The starting design was a 65-residue minibinder with three helices, set against the phosphocarrier protein HPr. Every complex described here was modelled, so structures and binding outcomes alike are predictions rather than measurements.

Target sequence: MLERELTVSNRLGLHARATAKLVQTLAPFRCNVTMAAKGREINAKSIMGVMLLAAGQGTPVTVRINGEDEAAAMEAVVGLFERRFDEDS

Starting binder sequence: GKEEKEVNFVARKVKRAIEENPDDPKAVREFIELFMKDAREEIKKNGKDGEPYREFLELLESYLN

Folding the sequences together gives this model.
Amino acid sequence: MLERELTVSNRLGLHARATAKLVQTLAPFRCNVTMAAKGREINAKSIMGVMLLAAGQGTPVTVRINGEDEAAAMEAVVGLFERRFDEDS
Amino acid sequence: GKEEKEVNFVARKVKRAIEENPDDPKAVREFIELFMKDAREEIKKNGKDGEPYREFLELLESYLN
């Protein structure tokens, strides 16, 4: 199991488009992925779950990944956060 | 209840996202299908308490027609 704290840095946060990109990025991995923020913990492969997280810009998110491909999945998630979900700000 | 409130919150966000991105129908379809998948799973999981998810699924299907 891997655990990492990441910060939502794109201006709009985990709104619909960013959430879709996160869920689609995680879909090919076999591992279990959870994200926790604002007192809520959700399955990061569930778009409804991630939408309910409603993490805005600046929100710290704890990502936990457990499975055989956990290292590749964490690299993909970290990269997505670092690129601000490919949004301009 | 709680399920209804959560579904209504998500439904408002989905509607807004579709309205803001009208010129990319492939992306909109893929986006809607992610929610349909989850709604179907929640309907199975919740049995008779799954009606808000069933209503949500109907709304999502209407966007694809």

The binder's first helix laid Phe9 and Val10 against the target's Leu52, and Lys13 against its Met51. From the second helix, Phe31, Leu34 and Phe35 covered the target's Ala16, Ala20, Gln24, Ile47, Met48 and Met51, while Tyr53 and Phe56 reached Met48 from the third. The binder's polar contacts came from Glu6, Asn21 and Asp38. Each round modified the best design so far, called the reference.

## Round 1: Glu6 to Ile

The binder's Glu6, in the first helix, formed a salt bridge with the target's Arg40 and touched Leu52. In the Ile6 variant, the predicted interaction with the target was preserved. Isoleucine kept the Leu52 contact but lost the bridge, and the binder's Val10 slipped off Leu52. The bridge was probably worth little, as is common for charge pairs exposed to water. Glu6 stayed.

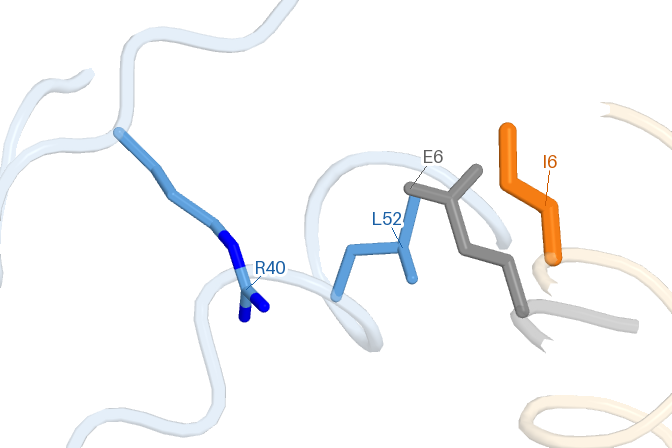
Glu6 to Ile beside Arg40 and Leu52, with the old side chain gray, the new one orange and target residues blue. These views use one predicted model apiece and draw its polar contacts as dashes; only those that persist from model to model count as bonds in the text.

## Round 2: Val10 to Ile, Phe56 to Tyr

The binder's Val10 rested on the target's Leu52, and its Phe56 on Met48. Set against the reference, the double variant was predicted to bind less well. Ile10 reached both Met48 and Leu52 and Tyr56 still met Met48, but the binder's Phe31 lost the target's Ala20. Isoleucine's shape or tyrosine's hydroxyl may have fitted poorly, though their effects could not be separated. Neither was kept.

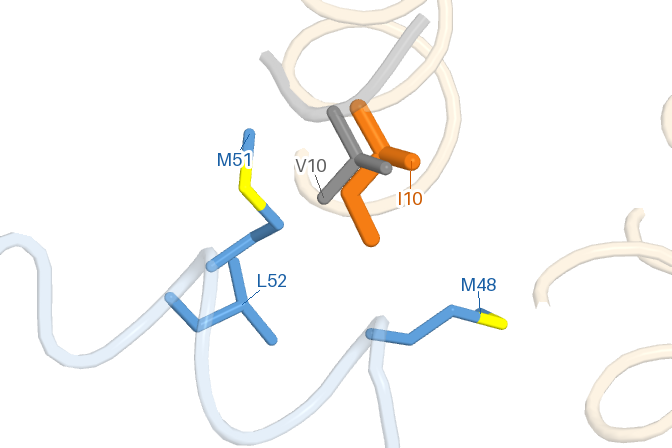
Val10 to Ile, with the target's Met48, Met51 and Leu52.

## Round 3: Arg16 to Lys

The binder's Arg16, in the first helix, had no lasting contact with the target. The substitution left predicted binding essentially unchanged. Lysine also stayed clear of the target and carried the same charge, which likely explained the tie. The reference stood.

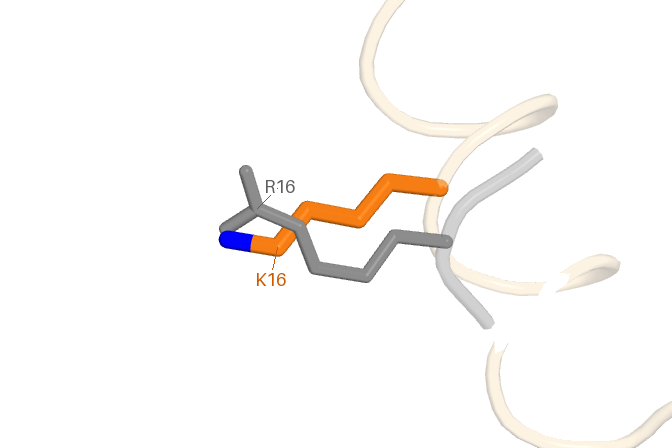
Arg16 to Lys, with no target residue near enough to draw.

## Round 4: Ala39 to His

The binder was altered by Ala39 to His, at a second-helix position that only grazed the target's Met48. Its predicted grip was greatly loosened, and the variant could not be placed reliably on the target. With no trustworthy contacts to inspect, one could only infer that a bulky, polar ring did not fit where a methyl group had. Alanine was retained.

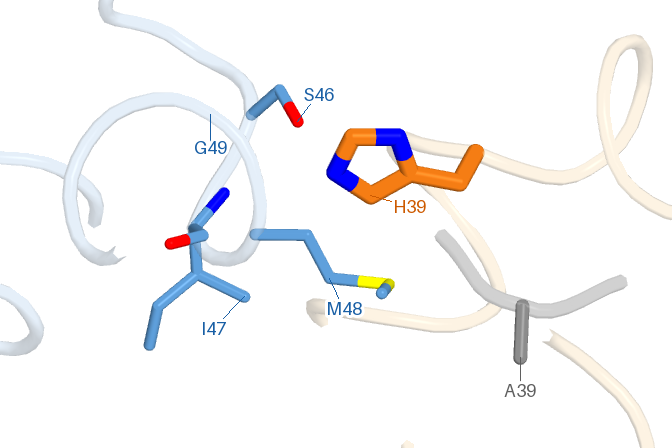
Ala39 to His, with the variant laid onto the earlier design's pose beside the target's Ser46, Ile47, Met48 and Gly49.

## Round 5: Lys13 to Arg

The binder's Lys13 lay along the target's Met51. Here is what Lys13 to Arg did: it kept predicted affinity about level. Arginine held that contact and added a hydrogen bond to the Met51 backbone. A new bond must replace bonds to water, which may be why it brought no clear gain. Lys13 remained.

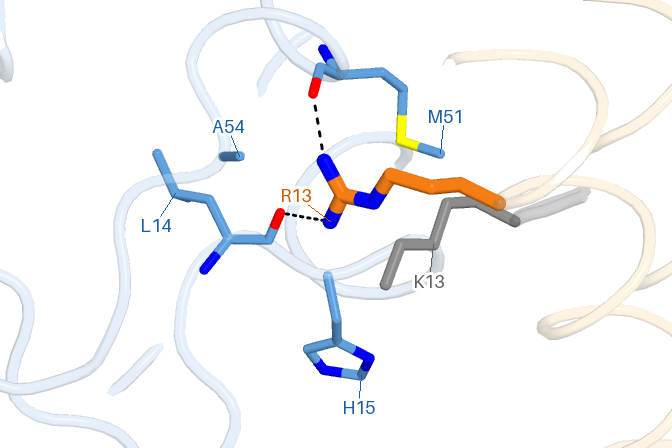
Lys13 to Arg, with the target's Leu14, His15, Met51 and Ala54.

## Round 6: Lys13 to Met, Asp38 to Thr

While the binder's Lys13 touched the target's Met51, its Asp38 nestled against Ser46 and Met48, hydrogen-bonding to Ser46 and to the backbone of Ile47 and Met48. The predicted verdict on this pair was far worse, with no dependable binding position.

The target's Ile47 and Met48 lay at the start of a helix, where free backbone NH groups welcome a carboxylate. Short, neutral threonine probably could not fill that role, although Met13 may have shared the blame. Both substitutions were dropped.

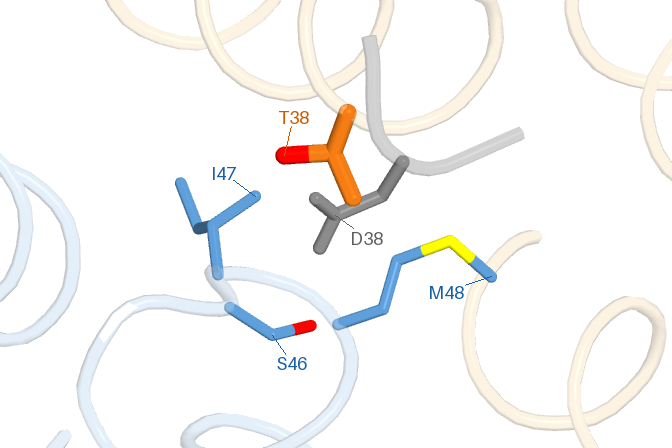
Asp38 to Thr, with the target's Ser46, Ile47 and Met48.

## Round 7: Asp38 to Glu

This time the binder's Asp38, bonded to the target's Ser46 and the adjoining backbone, was changed alone. In the Glu38 variant, the predicted interaction was strengthened. Glutamate kept those bonds and also leaned on Ile47. Elsewhere, the binder's Asp24 gained a salt bridge with the target's Arg17, Val10 reached Met51, and Phe31 traded Ile47 for Arg17. The longer side chain may have let this particular design settle more comfortably. It became the reference.

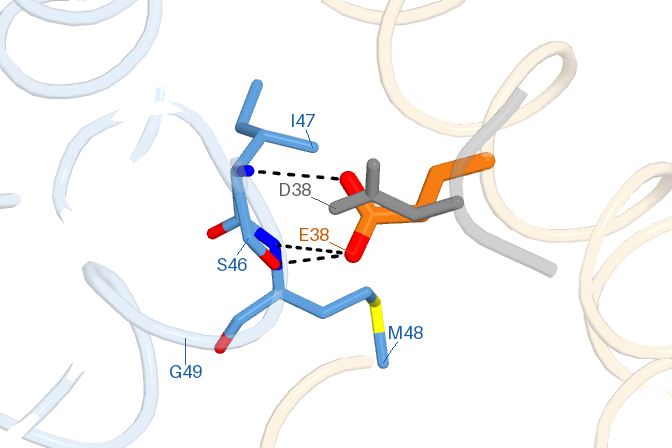
Asp38 to Glu, with the target's Ser46, Ile47, Met48 and Gly49.

## Round 8: Ala27 to Phe

The binder's Ala27, in the second helix, only brushed the target's Arg17. Compared with the reference, the Phe27 variant was predicted to be far superior. The ring lay against both Ala16 and Arg17. The binder's Phe31 exchanged Arg17 for Met51, and its Val7 picked up Met48.

An aromatic face suits both alanine's methyl group and arginine's long, flat-ended side chain, so the ring probably covered surface that Ala27 had left open. Phe27 was carried forward.

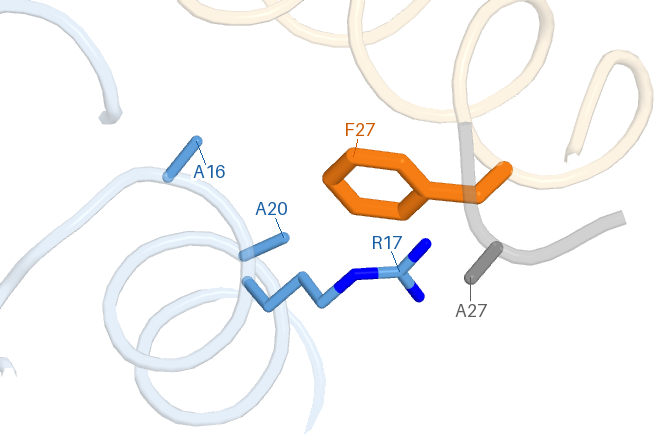
Ala27 to Phe, with the target's Ala16, Arg17 and Ala20.

## Round 9: Val10 to Phe, Asn65 to Gln

By now the binder's Val10 touched the target's Met48, Met51 and Leu52, whereas its terminal Asn65 made no consistent contact. Together, the substitutions strengthened predicted binding.

Phe10 sat on Met48 and Leu52, and Gln65 remained free. The binder's Phe9 gained Met51 and Phe31 regained Ile47, while Val7 lost Met48 and Glu6 lost its hold on Arg40 and Leu52. A broad ring against flexible, nonpolar side chains was a plausible explanation, but neither substitution was tested alone. Both entered the reference.

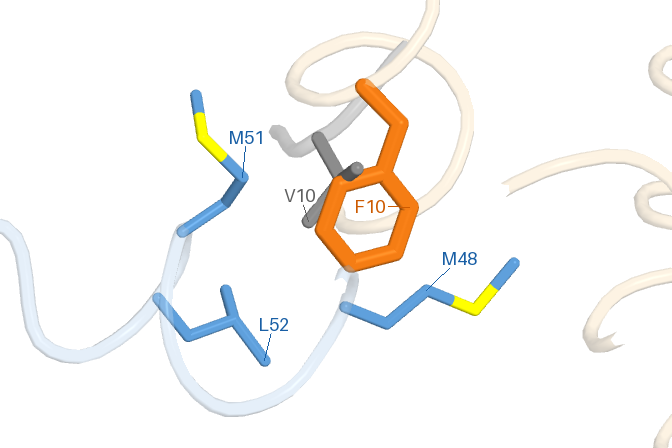
Val10 to Phe, with the target's Met48, Met51 and Leu52.

## Round 10: Phe27 to Tyr, Phe31 to Trp

The binder's Phe27 covered the target's Ala16 and Arg17, and its Phe31 met Ala16, Ile47 and Met51. With both rings replaced, the predicted grip was much looser.

Yet the old contacts survived. Tyr27 added a hydrogen bond to the Arg17 backbone, and Trp31 bonded to the Ala16 backbone and reached Ala20. The contacts therefore did not explain the loss. Crowding or the burial of polar groups was possible at either position. Both phenylalanines stayed.

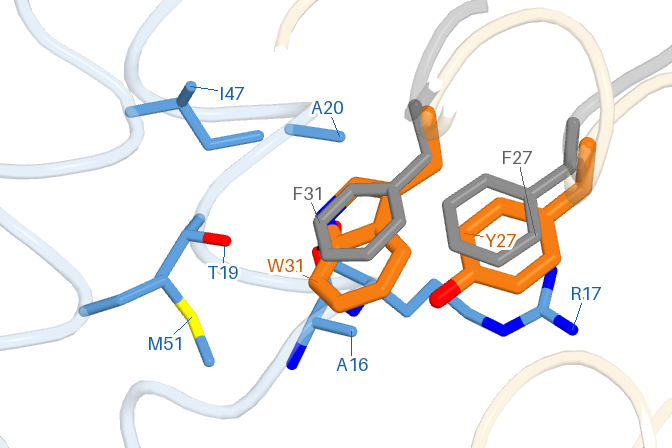
Phe27 to Tyr and Phe31 to Trp, with the target's Ala16, Arg17, Thr19, Ala20, Ile47 and Met51.

## Round 11: Glu38 to Asp

The binder's Glu38 bonded to the target's Ser46 and the backbone of Ile47 and Met48. Returning it to aspartate kept predicted affinity about the same. Asp38 made the same contacts, and the binder's Leu34 gained the target's Gln24. Glutamate's advantage in round 7 apparently depended on its surroundings, since with Phe10 and Phe27 present either acid served. The reference kept Glu38.

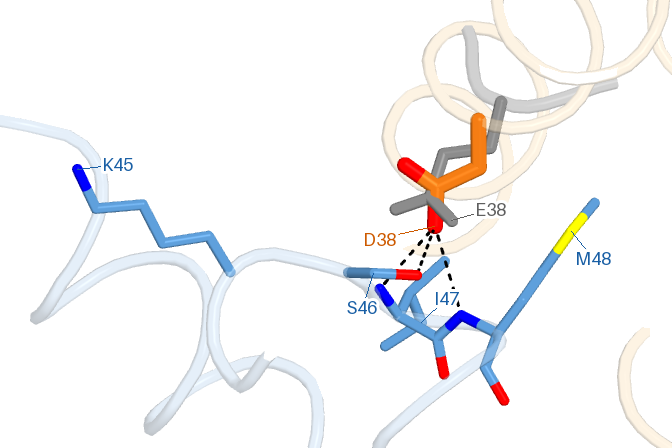
Glu38 to Asp, with the target's Lys45, Ser46, Ile47 and Met48.

## Round 12: Asn21 to Leu

The binder's Asn21, in the loop after the first helix, hydrogen-bonded to the target's Arg17. The predicted call on Asn21 to Leu was worse. Leucine touched Arg17 but could not bond to it, and the binder's Phe27 gained Ala20. Arginine's charged tip probably needed a polar partner more than extra nonpolar cover. Asn21 was retained.

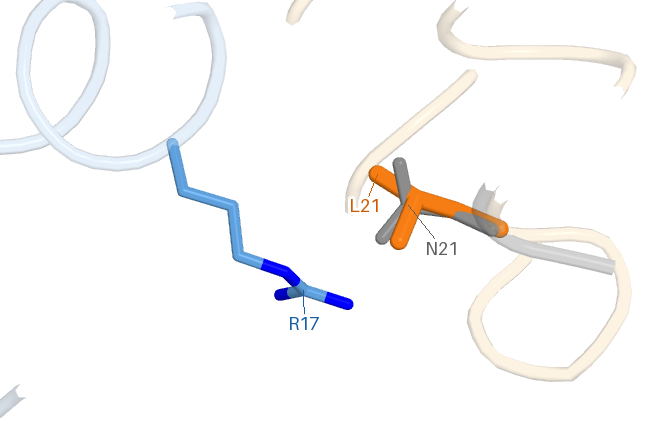
Asn21 to Leu, with the target's Arg17.

## Round 13: Glu30 to Leu

The binder's Glu30, in the second helix, made a hydrogen bond to the target's Gln24. In the Leu30 variant, the modelled binding strength was preserved. Leucine rested against Gln24 instead, suggesting that this site, unlike position 21, accepted either kind of contact. The reference was unchanged.

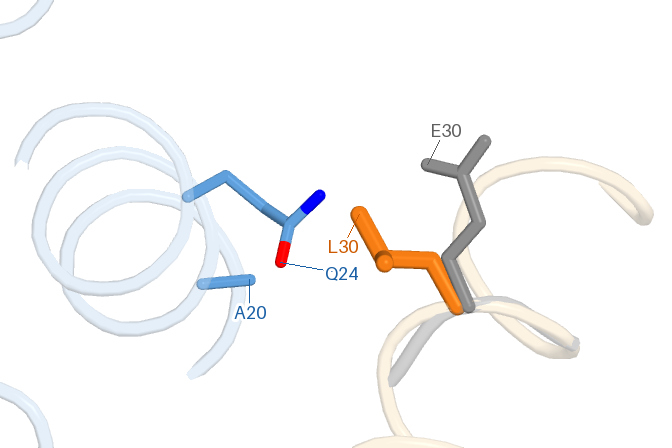
Glu30 to Leu, with the target's Ala20 and Gln24.

## Round 14: Gly1 to Ser, Glu38 to Asp

The binder's Gly1 had no regular partner on the target, while Glu38 held the Ser46 to Met48 stretch. Set beside the reference, this variant was practically indistinguishable in predicted binding. Ser1 stayed free and Asp38 kept the hydrogen bonds, so the interface seemed little disturbed. Neither was adopted.

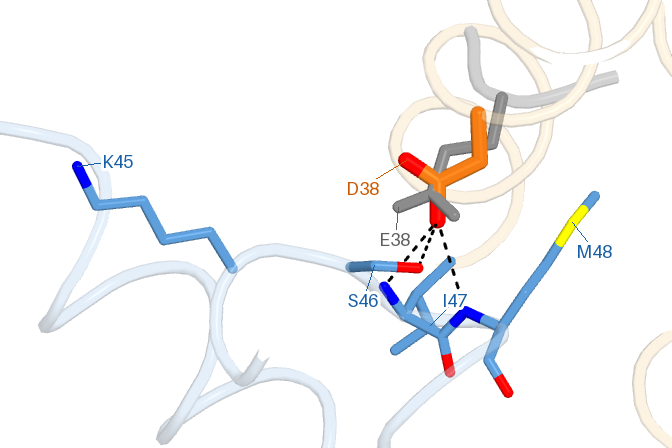
Glu38 to Asp, with the target's Lys45, Ser46, Ile47 and Met48.

## Round 15: Glu6 to Thr

At this stage the binder's Glu6 only skimmed the target's Leu52. Glu6 to Thr left predicted binding about where it was. Threonine made no persistent contact, supporting the inference from round 1 that this position contributed little. Glu6 remained.

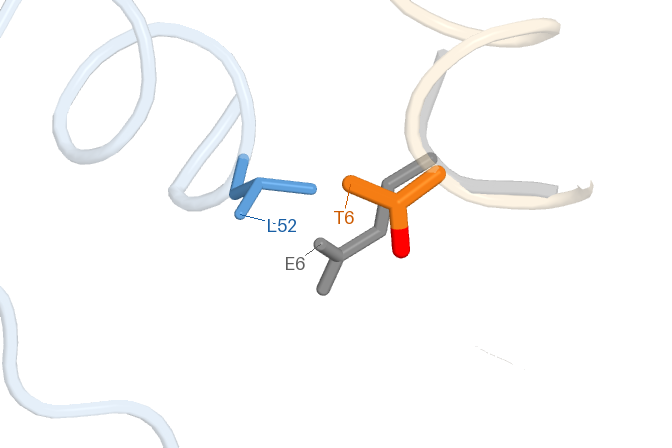
Glu6 to Thr, with the target's Leu52.

## Round 16: Glu30 to Leu, Glu38 to Asp

The binder was altered at both Glu30, partner of the target's Gln24, and Glu38, partner of Ser46, Ile47 and Met48. Its predicted grip stayed much as it was. Leu30 leaned on Gln24 and Asp38 preserved the bonding pattern. Substitutions tolerated separately were thus tolerated together, but were not carried forward.

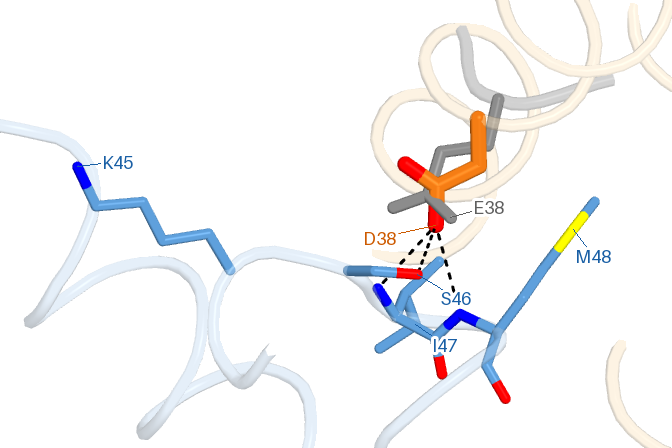
Glu38 to Asp, with the target's Lys45, Ser46, Ile47 and Met48.

## Round 17: Glu33 to Asn, Glu38 to Asp

The binder's Glu33, in the second helix, did not engage the target, whereas Glu38 bonded to Ser46 and the neighbouring backbone. Here is what the pair did: it held predicted affinity roughly steady. Asn33 also stayed out of the interface, and Asp38 again supplied the carboxylate, probably leaving the essentials intact. The reference stood.

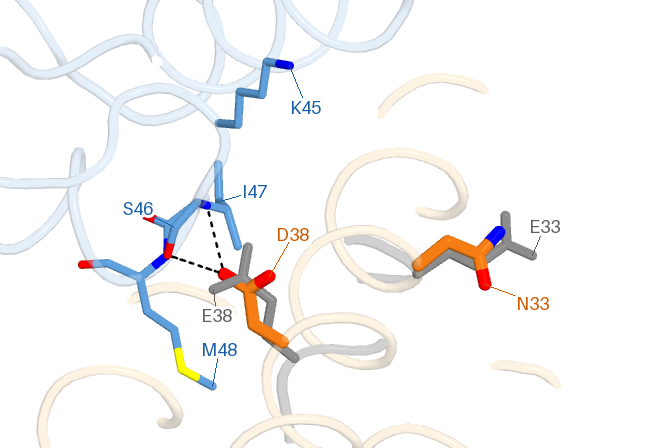
Glu38 to Asp and Glu33 to Asn, with the target's Lys45, Ser46, Ile47 and Met48.

## The resulting design

The best design was the one from round 9, carrying Val10 to Phe, Ala27 to Phe, Asp38 to Glu and Asn65 to Gln. It was predicted to bind far better than the start, and its interface was modelled with confidence.

Final binder sequence: GKEEKEVNFFARKVKRAIEENPDDPKFVREFIELFMKEAREEIKKNGKDGEPYREFLELLESYLQ

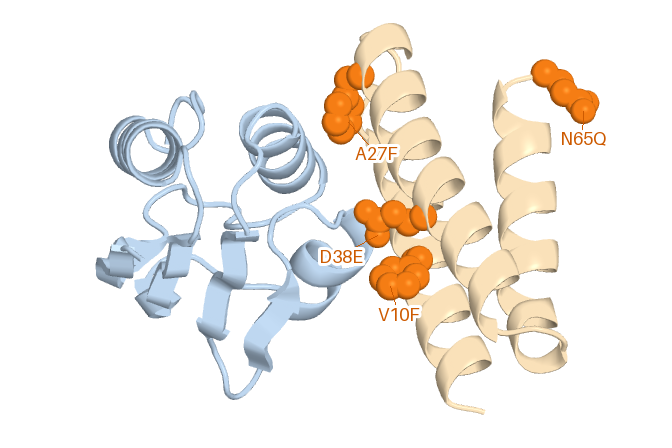
The whole final complex, with the target pale blue, the binder pale orange and side chains that differ from the start shown as orange spheres.

The predictions favored broad nonpolar cover of the target's Ile47, Met48, Met51 and Leu52, supplied by the binder's Phe9, Phe10, Phe31, Leu34, Phe35, Tyr53 and Phe56. They also favored phenylalanine at binder position 27, over the target's Ala16 and Arg17, which gave the largest predicted gain. Around that cover, they favored an acid at position 38, Glu or Asp in the later designs, facing the target's Ser46 and the start of its helix. The target's Arg17 was well served by polar partners, the binder's Asn21 and Asp24. Binder positions 6, 16 and 30 tolerated the substitutions tried, and position 13 accepted Lys or Arg.

The predictions argued against histidine in place of the binder's small Ala39 and leucine in place of Asn21. They also disfavored Ile10 with Tyr56, Met13 with Thr38, and Tyr27 with Trp31, although each was judged only as a pair. Overall, they favored well-fitted nonpolar rings flanked by a carboxylate and polar partners for Arg17, and did not reward extra hydrogen bonds for their own sake.